# Edits to a minibinder against bacterial ribonuclease H

The target is bacterial ribonuclease H: MGEIQIYTDGSSRGNPGPGGFGTILVGGKRQKEISGGFRRTTNNRMELLAVIVGLEALKLPNLKVLVVSDSKYVVDAVEKGWIVNWQKRGYAKVKNPDLWKRFMQVYAKHQVRFQWVKGHNNHPMNERCDKLAYAAASSNPTAIDHGFEAMERSGLL

The starting design is an 80-residue minibinder: MKKKITKVKKRTKDGELKKIGVFIGKSAEKIQKEAKEGKYNFDKDSVGPDKDYVEKDDELFTNEYPEELPLIFVTYWEDE

Here is the predicted structure of the unmutated complex.
């Protein structure tokens, strides 16, 4: 089995505001696109969710995976090792701890590496993810980002 | 030659992810644009013209998604 590629992007109309994610999985000749929108979320939550959704979509364990993202928020947290310290400290004062805990669960199942790409720089698959995310964010989405809205109600943002 | 299939899935109150629509030859963004124009209503149990399409399972990528995804669009390609 060759390396699986997961292309990702997130978008929001306002921050917070309506948002969406786009994720594309490629493995050999197989390709799958996944997208969805939320009525009130953040850009960083959608960028991270796009990665989580991609990794959670894998049916086999211990795959070699390349995640392609234009999100420094996501890529730096992984490549600079920040997520290890966050986990050790129980995610105290960390933004989006619900999603990072979920990320770590699926990240640990595979051999995952990240490639950062500059947005809008002739990366066709990343541009496709952007279109999916934007369309979802712009569709008057009604789904609820329960983690975000619960934290917002509690004043924990 | 590959056939583009887009599924629209909605999570029920019981947490089940239910396929509510199948669209052959249309992208997720096209379906969302047409819904915004009033052509489809995702609150219904069934939308779109190809609801009876029998989908193939994929051995590598799941058709089961986490509870946190209450409405999603899934596109894939079938040979012939």
């Amino acid at each position: 089995m060759g390396e699986i590629q997961i292309y990702t992007d997130g978008s929001s109309r306002g921050n917070p505001g309506p948002g969406g994610f786009g994720t594309i999985l490629v493995g050999g000749k197989r390709q799958k696109e996944i997208s969805g929108g939320f009525r009130r979320t953040t850009n960083n939550r959608m960028e991270l969710l796009a990665v989580i959704v991609g990794l959670e979509a894998l049916k086999l364990p211990n795959l070699k995976v390349l995640v392609v993202s234009d999100s420094k928020y996501v890529v730096d947290a992984v490549e600079k090792g920040w997520i290890v310290n966050w986990q050790k400290r129980g995610y105290a004062k960390v933004k989006n701890p619900d999603l990072w805990k979920r990320f770590m669960q699926v990240y640990a199942k595979h051999q995952v590496r990240f490639q950062w790409v500059k947005g809008h720089n002739n990366h066709p698959m990343n541009e496709r993810c952007d279109k999916l995310a934007y369309a979802a964010a712009s569709s008057n989405p009604t789904a609820i980002d329960h983690g975000f809205e619960a934290m917002e109600r509690s004043g924990l943002l | 030659m590959k056939k583009k299939i887009t599924k629209v899935k909605k999570r029920t109150k019981d947490g089940e992810l239910k396929k509510i629509g199948v669209f052959i030859g249309k992208s997720a963004e096209k379906i969302q644009k047409e819904a915004k124009e009033g052509k489809y209503n995702f609150d219904k149990d069934s939308v779109g013209p190809d609801k009876d399409y029998v989908e193939k399972d994929d051995e590598l990528f799941t058709n089961e998604y986490p509870e946190e995804l209450p409405l999603i669009f899934v596109t894939y390609w079938e040979d012939e």

All structures and binding effects described here come from computational prediction, not from laboratory measurement.

## D57Q, E68Q and Y76F

Where D57Q, E68Q and Y76F are made, predicted affinity falls far below that of the starting design, which remains the reference. The mutant cannot be placed reliably on the target. In the reference, binder loop residue E68 forms a salt bridge with target R102, which neutral glutamine cannot reproduce. Binder D57, also in a loop, makes no lasting contact, and Y76, in the third strand, only grazes target Q31 and K32. The lost charge pair may contribute, but the three edits cannot be separated.

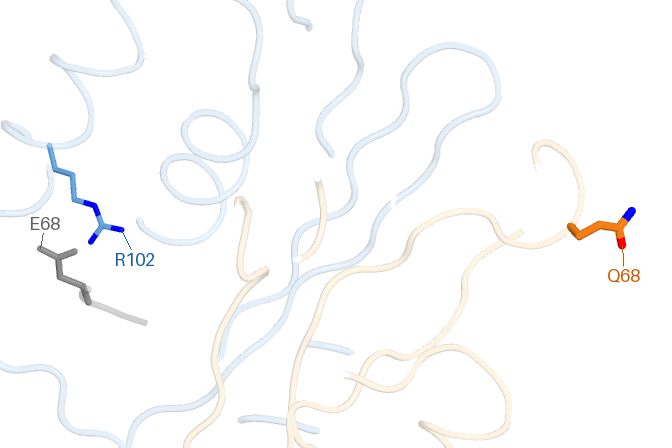
E68Q beside target R102, with the mutant overlaid on the reference pose, the old side chain gray, the new one orange and target residues blue. Here and below, any dashes link polar atoms that lie close in one sampled model; the discussion ignores those that don't recur across predictions.

## Q32D, D58E and L71V

The Q32D, D58E and L71V mutant is predicted to engage the target less strongly than the reference and is not kept. In the binder's first helix, D32 hydrogen-bonds to target S139, where glutamine simply rested. Loop residue E58 retains the salt bridge to target R30, while V71 in the third strand gives up leucine's faint contact with target S35 to G37. Elsewhere, binder L69 exchanges target V53 for F38, and binder P66 loses target E56. These mixed changes identify no single cause.

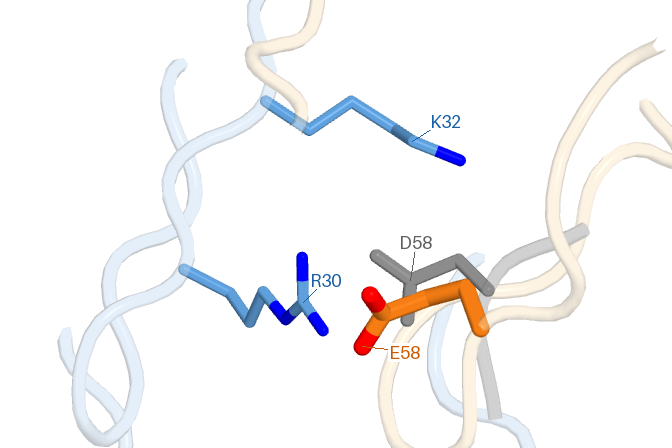
D58E with target R30 and K32.

## Q32F, F73H and W77Y

For Q32F, F73H and W77Y, the predicted verdict is a severely impaired binder, with no dependable bound structure. The reference is unchanged. There, binder F73 and W77 belong to the third strand, which pairs with a target strand: F73 shares a backbone hydrogen bond with target S35, and W77 lies against target Q31 and E33. A more polar histidine at 73 might unsettle this pairing, although the bulky phenylalanine at 32, near target S139, and the smaller ring at 77 are not excluded.

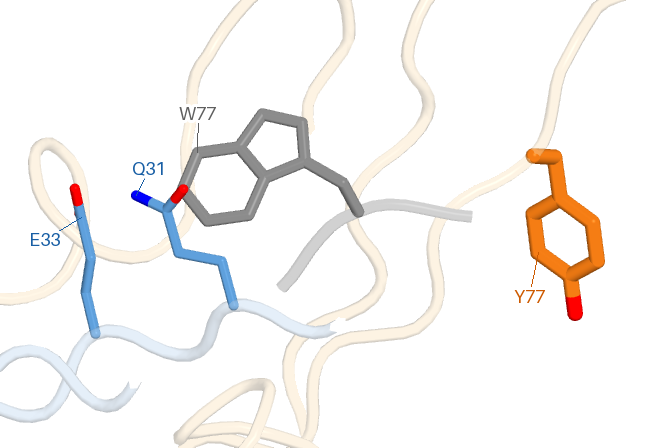
W77Y with target Q31 and E33, overlaid on the reference pose.

## S27P and F61Q

With S27P and F61Q, modelled affinity drops sharply and the binder's placement becomes uncertain, so both edits are discarded. Binder loop residue F61 normally nestles among target L25, V26, R30, K32 and L58. Its ring suits these hydrophobic residues and the aliphatic stems of the two basic ones, and polar glutamine is probably a poor substitute. Binder S27 only brushes target R128, but proline could distort its loop.

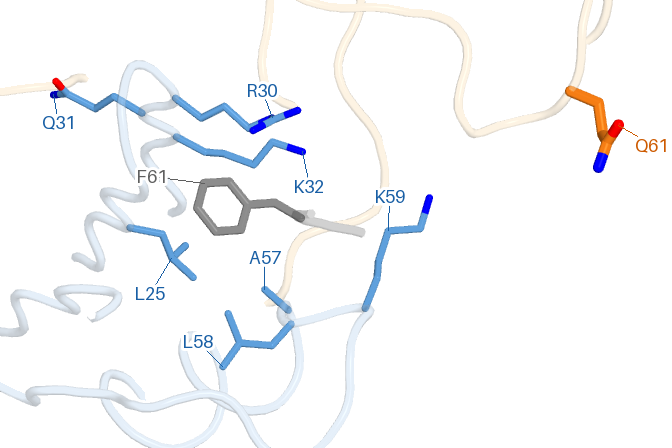
F61Q near target L25, R30, K32 and L58, overlaid on the reference pose.

## D58N, L60F and E68L

The D58N, L60F and E68L mutant is expected to bind about as strongly as the reference, which is retained. Binder N58 still touches target R30 but loses the salt bridge, and L68 makes only glancing contact with target F38, L49 and R102. In the same loop region, F60 keeps leucine's contacts with target I4 and R30 and adds G27. Either the added packing offsets the two lost salt bridges, or neither bridge is essential in this setting.

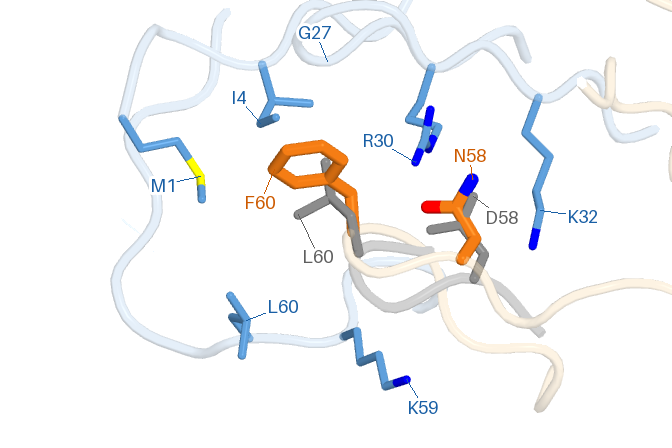
L60F and D58N near target I4, G27, R30 and K59.

## E68D and Y76F

The computed verdict on E68D with Y76F is a greatly weakened binder, and neither edit is kept. No trustworthy complex emerges. Aspartate preserves the charge at binder position 68 but may be too short to reach target R102. However, leucine was tolerated there, so a lost salt bridge is an incomplete explanation. Y76F now appears in two strongly disfavored mutants, suggesting that the hydroxyl could matter, although the sparse target contacts of Y76 do not show why.

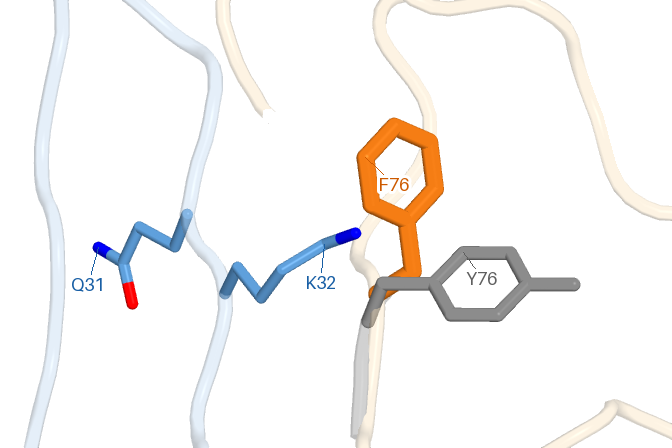
Y76F with target Q31 and K32.

## S27P and E29D

Where S27P and E29D are made, predicted affinity declines steeply, again without a reliable placement, and the reference stands. Binder E29, in the first helix, normally pairs with target R128 and leans on target K131. A shorter acid may reach them less well. S27P is shared with an earlier strongly disfavored mutant, so backbone strain just before the helix is also plausible.

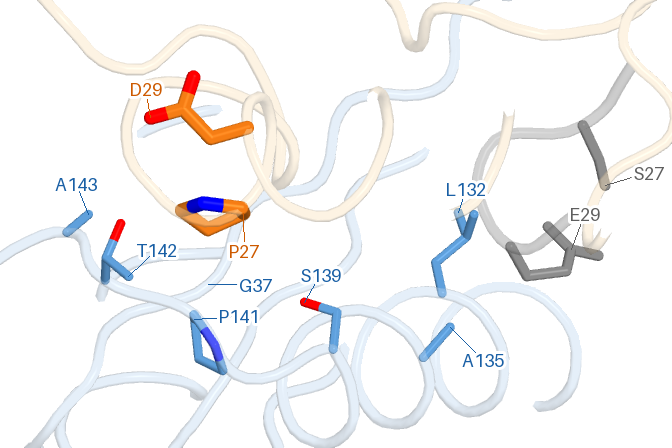
E29D and S27P near target L132, A135 and S139, overlaid on the reference pose.

## K4M, E59D and P70L

The K4M, E59D and P70L mutant is predicted to engage the target more strongly and becomes the reference. Binder loop residue E59 scarcely met target R30, whereas D59 forms a salt bridge with it, alongside that of binder D58. L70 retains proline's contact with target A143 but not F38, which binder E68 and L69 now touch instead. Binder position 4, in the first strand, has no persistent target contact before or after. The new salt bridge and the rearranged loop are plausible sources of the gain, but no edit is isolated.

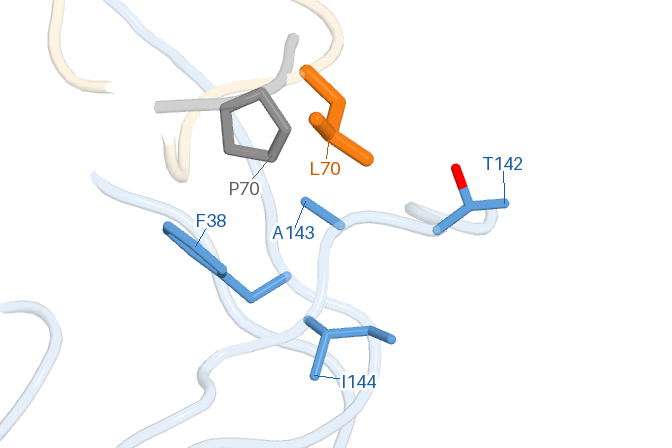
P70L with target F38, T142, A143 and I144.

## Q32I and W77Y

For Q32I with W77Y, the predicted verdict is an improved binder, and both edits pass into the reference. Binder Q32 touches target A135 in the preceding complex, while I32 covers both A135 and S139. A compact hydrophobic side chain appears to suit these small helix residues. Binder Y77 preserves tryptophan's contacts with target Q31 and E33 and adds a hydrogen bond to E33. Either edit may account for the gain, and W77Y is evidently compatible with the modelled interface despite its earlier appearance alongside Q32F and F73H.

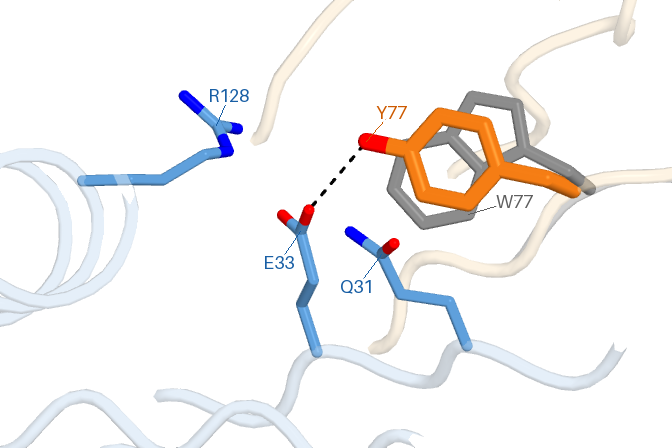
W77Y with target Q31, E33 and R128.

## K2D, M4Q and F73N

With K2D, M4Q and F73N, computed affinity falls a long way, and the edits are dropped. In the binder's first strand, D2 loses lysine's hydrogen bond to the backbone of target K29, and Q4 loses methionine's marginal contact with target R128. N73 no longer bonds to target S35. Binder I72 bonds to that residue instead, and binder V74 leaves target K32, suggesting a displaced strand. The salt bridge from binder E68 to target R102 also disappears.

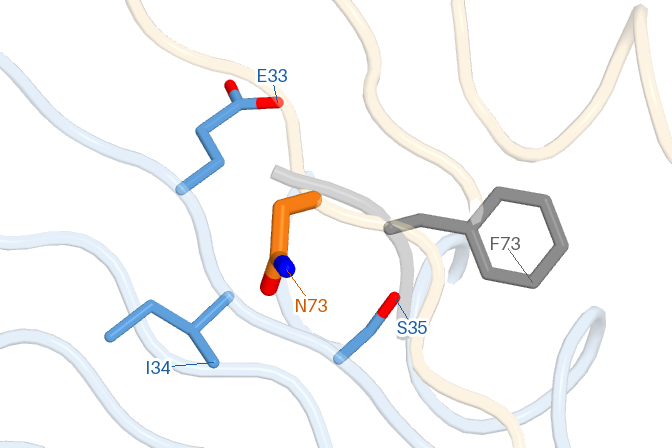
F73N with target E33, I34 and S35.

## I32Y, T62Q and F73Q

The I32Y, T62Q and F73Q mutant is predicted to bind far less strongly than the reference and is set aside. Binder Y32 gains hydrogen bonds to target S35 and G36, and loop residue Q62 gains one to the backbone of target E56. However, Q73 loses the backbone bond to target S35, binder K36 loses its bond to target S138, and binder L69 leaves target F21. All three replacements of F73 occur in strongly disfavored mutants. Its ring may hold the strand in position for pairing, although it is never edited alone.

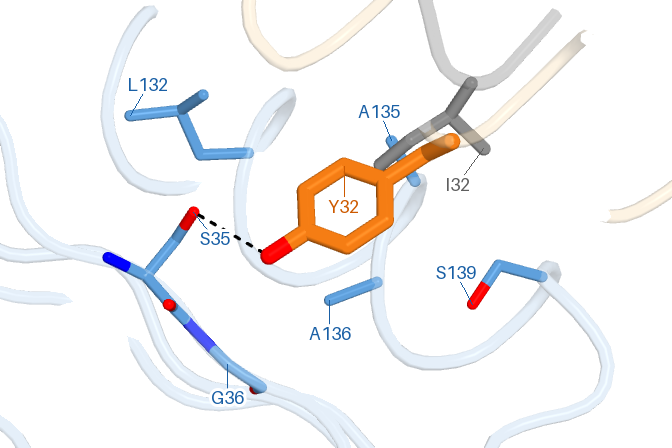
I32Y with target S35, G36, A135, A136 and S139.

## I32F, P66N and E68A

The modelled verdict on I32F, P66N and E68A is a weaker binder, so the reference is unchanged. Binder F32 extends its contacts to target S35 and A136, but binder K36 again loses its bond to target S138, as though a large ring at 32 displaces the helix. In the loop, N66 loses proline's contact with target R102, and A68 gives up both the R102 salt bridge and contact with target F38. Either region could explain the decline.

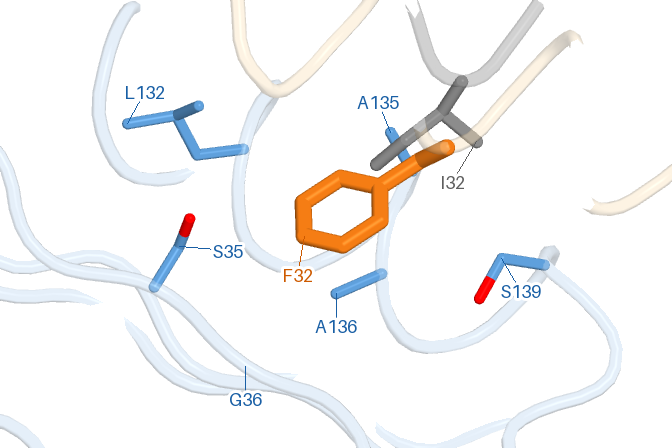
I32F with target S35, A135, A136 and S139.

## L60F and E68K

Where L60F and E68K are made, predicted affinity drops markedly, and neither is carried forward. Binder F60 keeps its contacts with target I4 and R30 and also reaches target L60. Binder K68 replaces the salt bridge with a positive charge close to target R102. Because L60F was tolerated in an earlier combination, charge repulsion is the likelier cause.

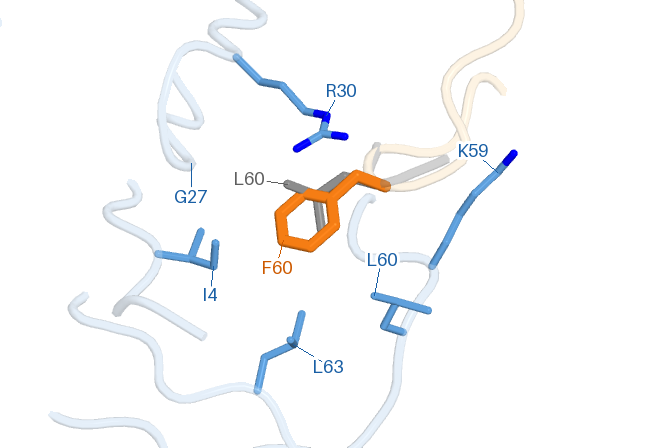
L60F with target I4, R30, K59 and L60.

## F61E and L69D

The F61E and L69D mutant is expected to engage the target less strongly than the reference and is not adopted. Binder E61 abandons the pocket around target L25, V26 and L58 and touches only K59. Binder D69 loses leucine's contacts with target F21 and F38. Hydrogen bonds from binder L60 to target K59, and from binder T62 and N63 to target K32, also vanish. Acids seem poorly suited to these hydrophobic sites, and a new salt bridge from binder E67 to target R102 apparently does not compensate.

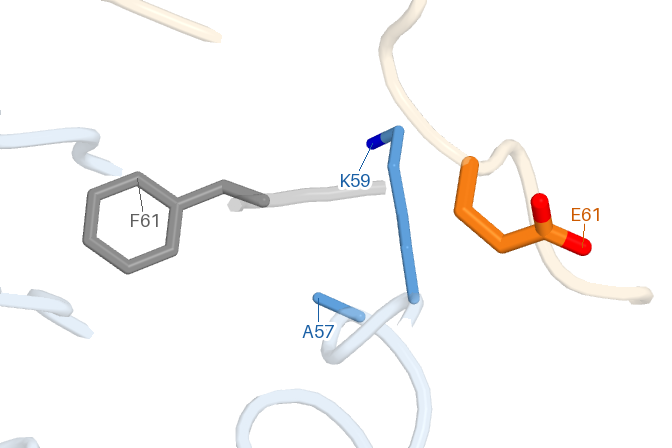
F61E with target A57 and K59, with the reference binder overlaid on the mutant's pose.

## L60Q and P66Y

For L60Q with P66Y, the predicted verdict is a roughly equivalent binder, and the reference is kept. Binder Q60 retains the backbone bond to target K59 but loses leucine's contacts with target I4 and R30. Binder Y66 adds target F38 and L49 to proline's contact with R102, and binder E67 gains a salt bridge to R102. Gains around 66 may balance losses around 60.

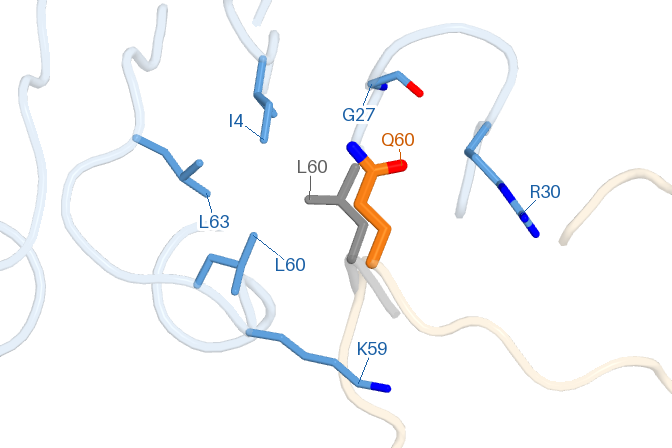
L60Q with target I4, R30 and K59.

## D59E and E68R

With D59E and E68R, computed affinity falls substantially, and both edits are discarded. Binder E59 preserves the salt bridge to target R30. Binder R68 brings a like charge near target R102, and binder P66 loses its contact with that residue. The parallel with E68K points to repulsion as the main cause.

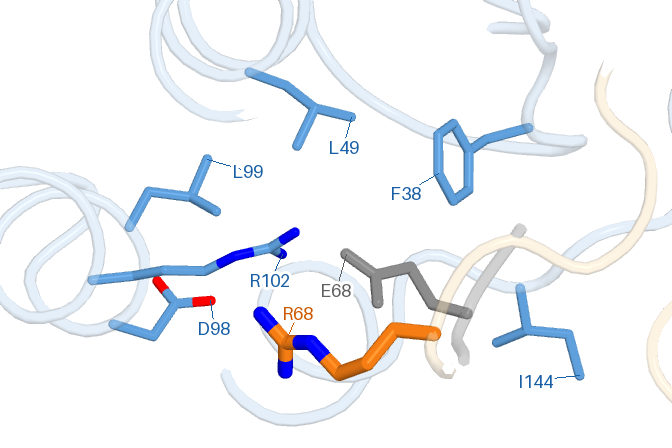
E68R with target F38, L49, D98 and R102.

## Final design

The best design carries K4M, Q32I, E59D, P70L and W77Y. It has a confidently modelled interface and is predicted to bind far better than the starting design.

Its sequence is: MKKMITKVKKRTKDGELKKIGVFIGKSAEKIIKEAKEGKYNFDKDSVGPDKDYVEKDDDLFTNEYPEELLLIFVTYYEDE

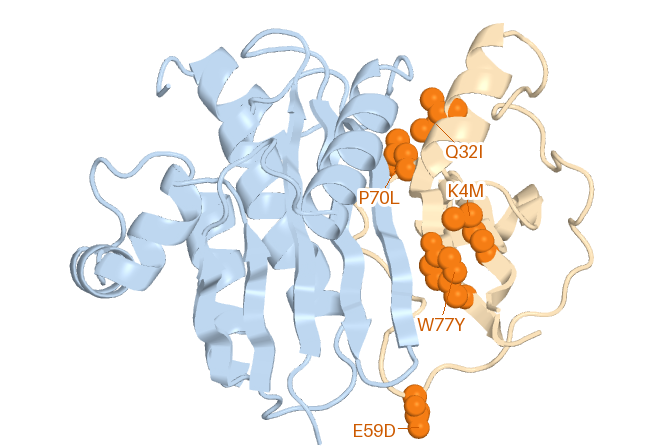
The whole final complex, with the target pale blue, the binder pale orange and side chains that differ from the start as orange spheres.

## What the predictions favor

Since every mutant combines edits, preferences at single positions are inferences. The predictions favor a binder strand paired with target E33 to S35, with phenylalanine retained at binder position 73 and a tyrosine at 77 that can hydrogen-bond to target E33. They also favor hydrophobic loop anchors: binder F61 in the pocket around target L25, V26 and L58, and binder L69 against target F21 and F38. At binder position 32, isoleucine appears to suit target A135 and S139, whereas the extra contacts of aromatic rings accompany no predicted gain.

The best design meets the target's arginines with acids: binder D58 and D59 at R30, E68 at R102 and E29 at R128. Some of these pairs appear dispensable, and binder positions 60 and 66 accept other side chains in some combinations. Proline at binder position 27 and loss of the Y76 hydroxyl warrant caution. The predictions argue most clearly against a positive charge at binder position 68 and polar replacements for binder F61, L69 or F73.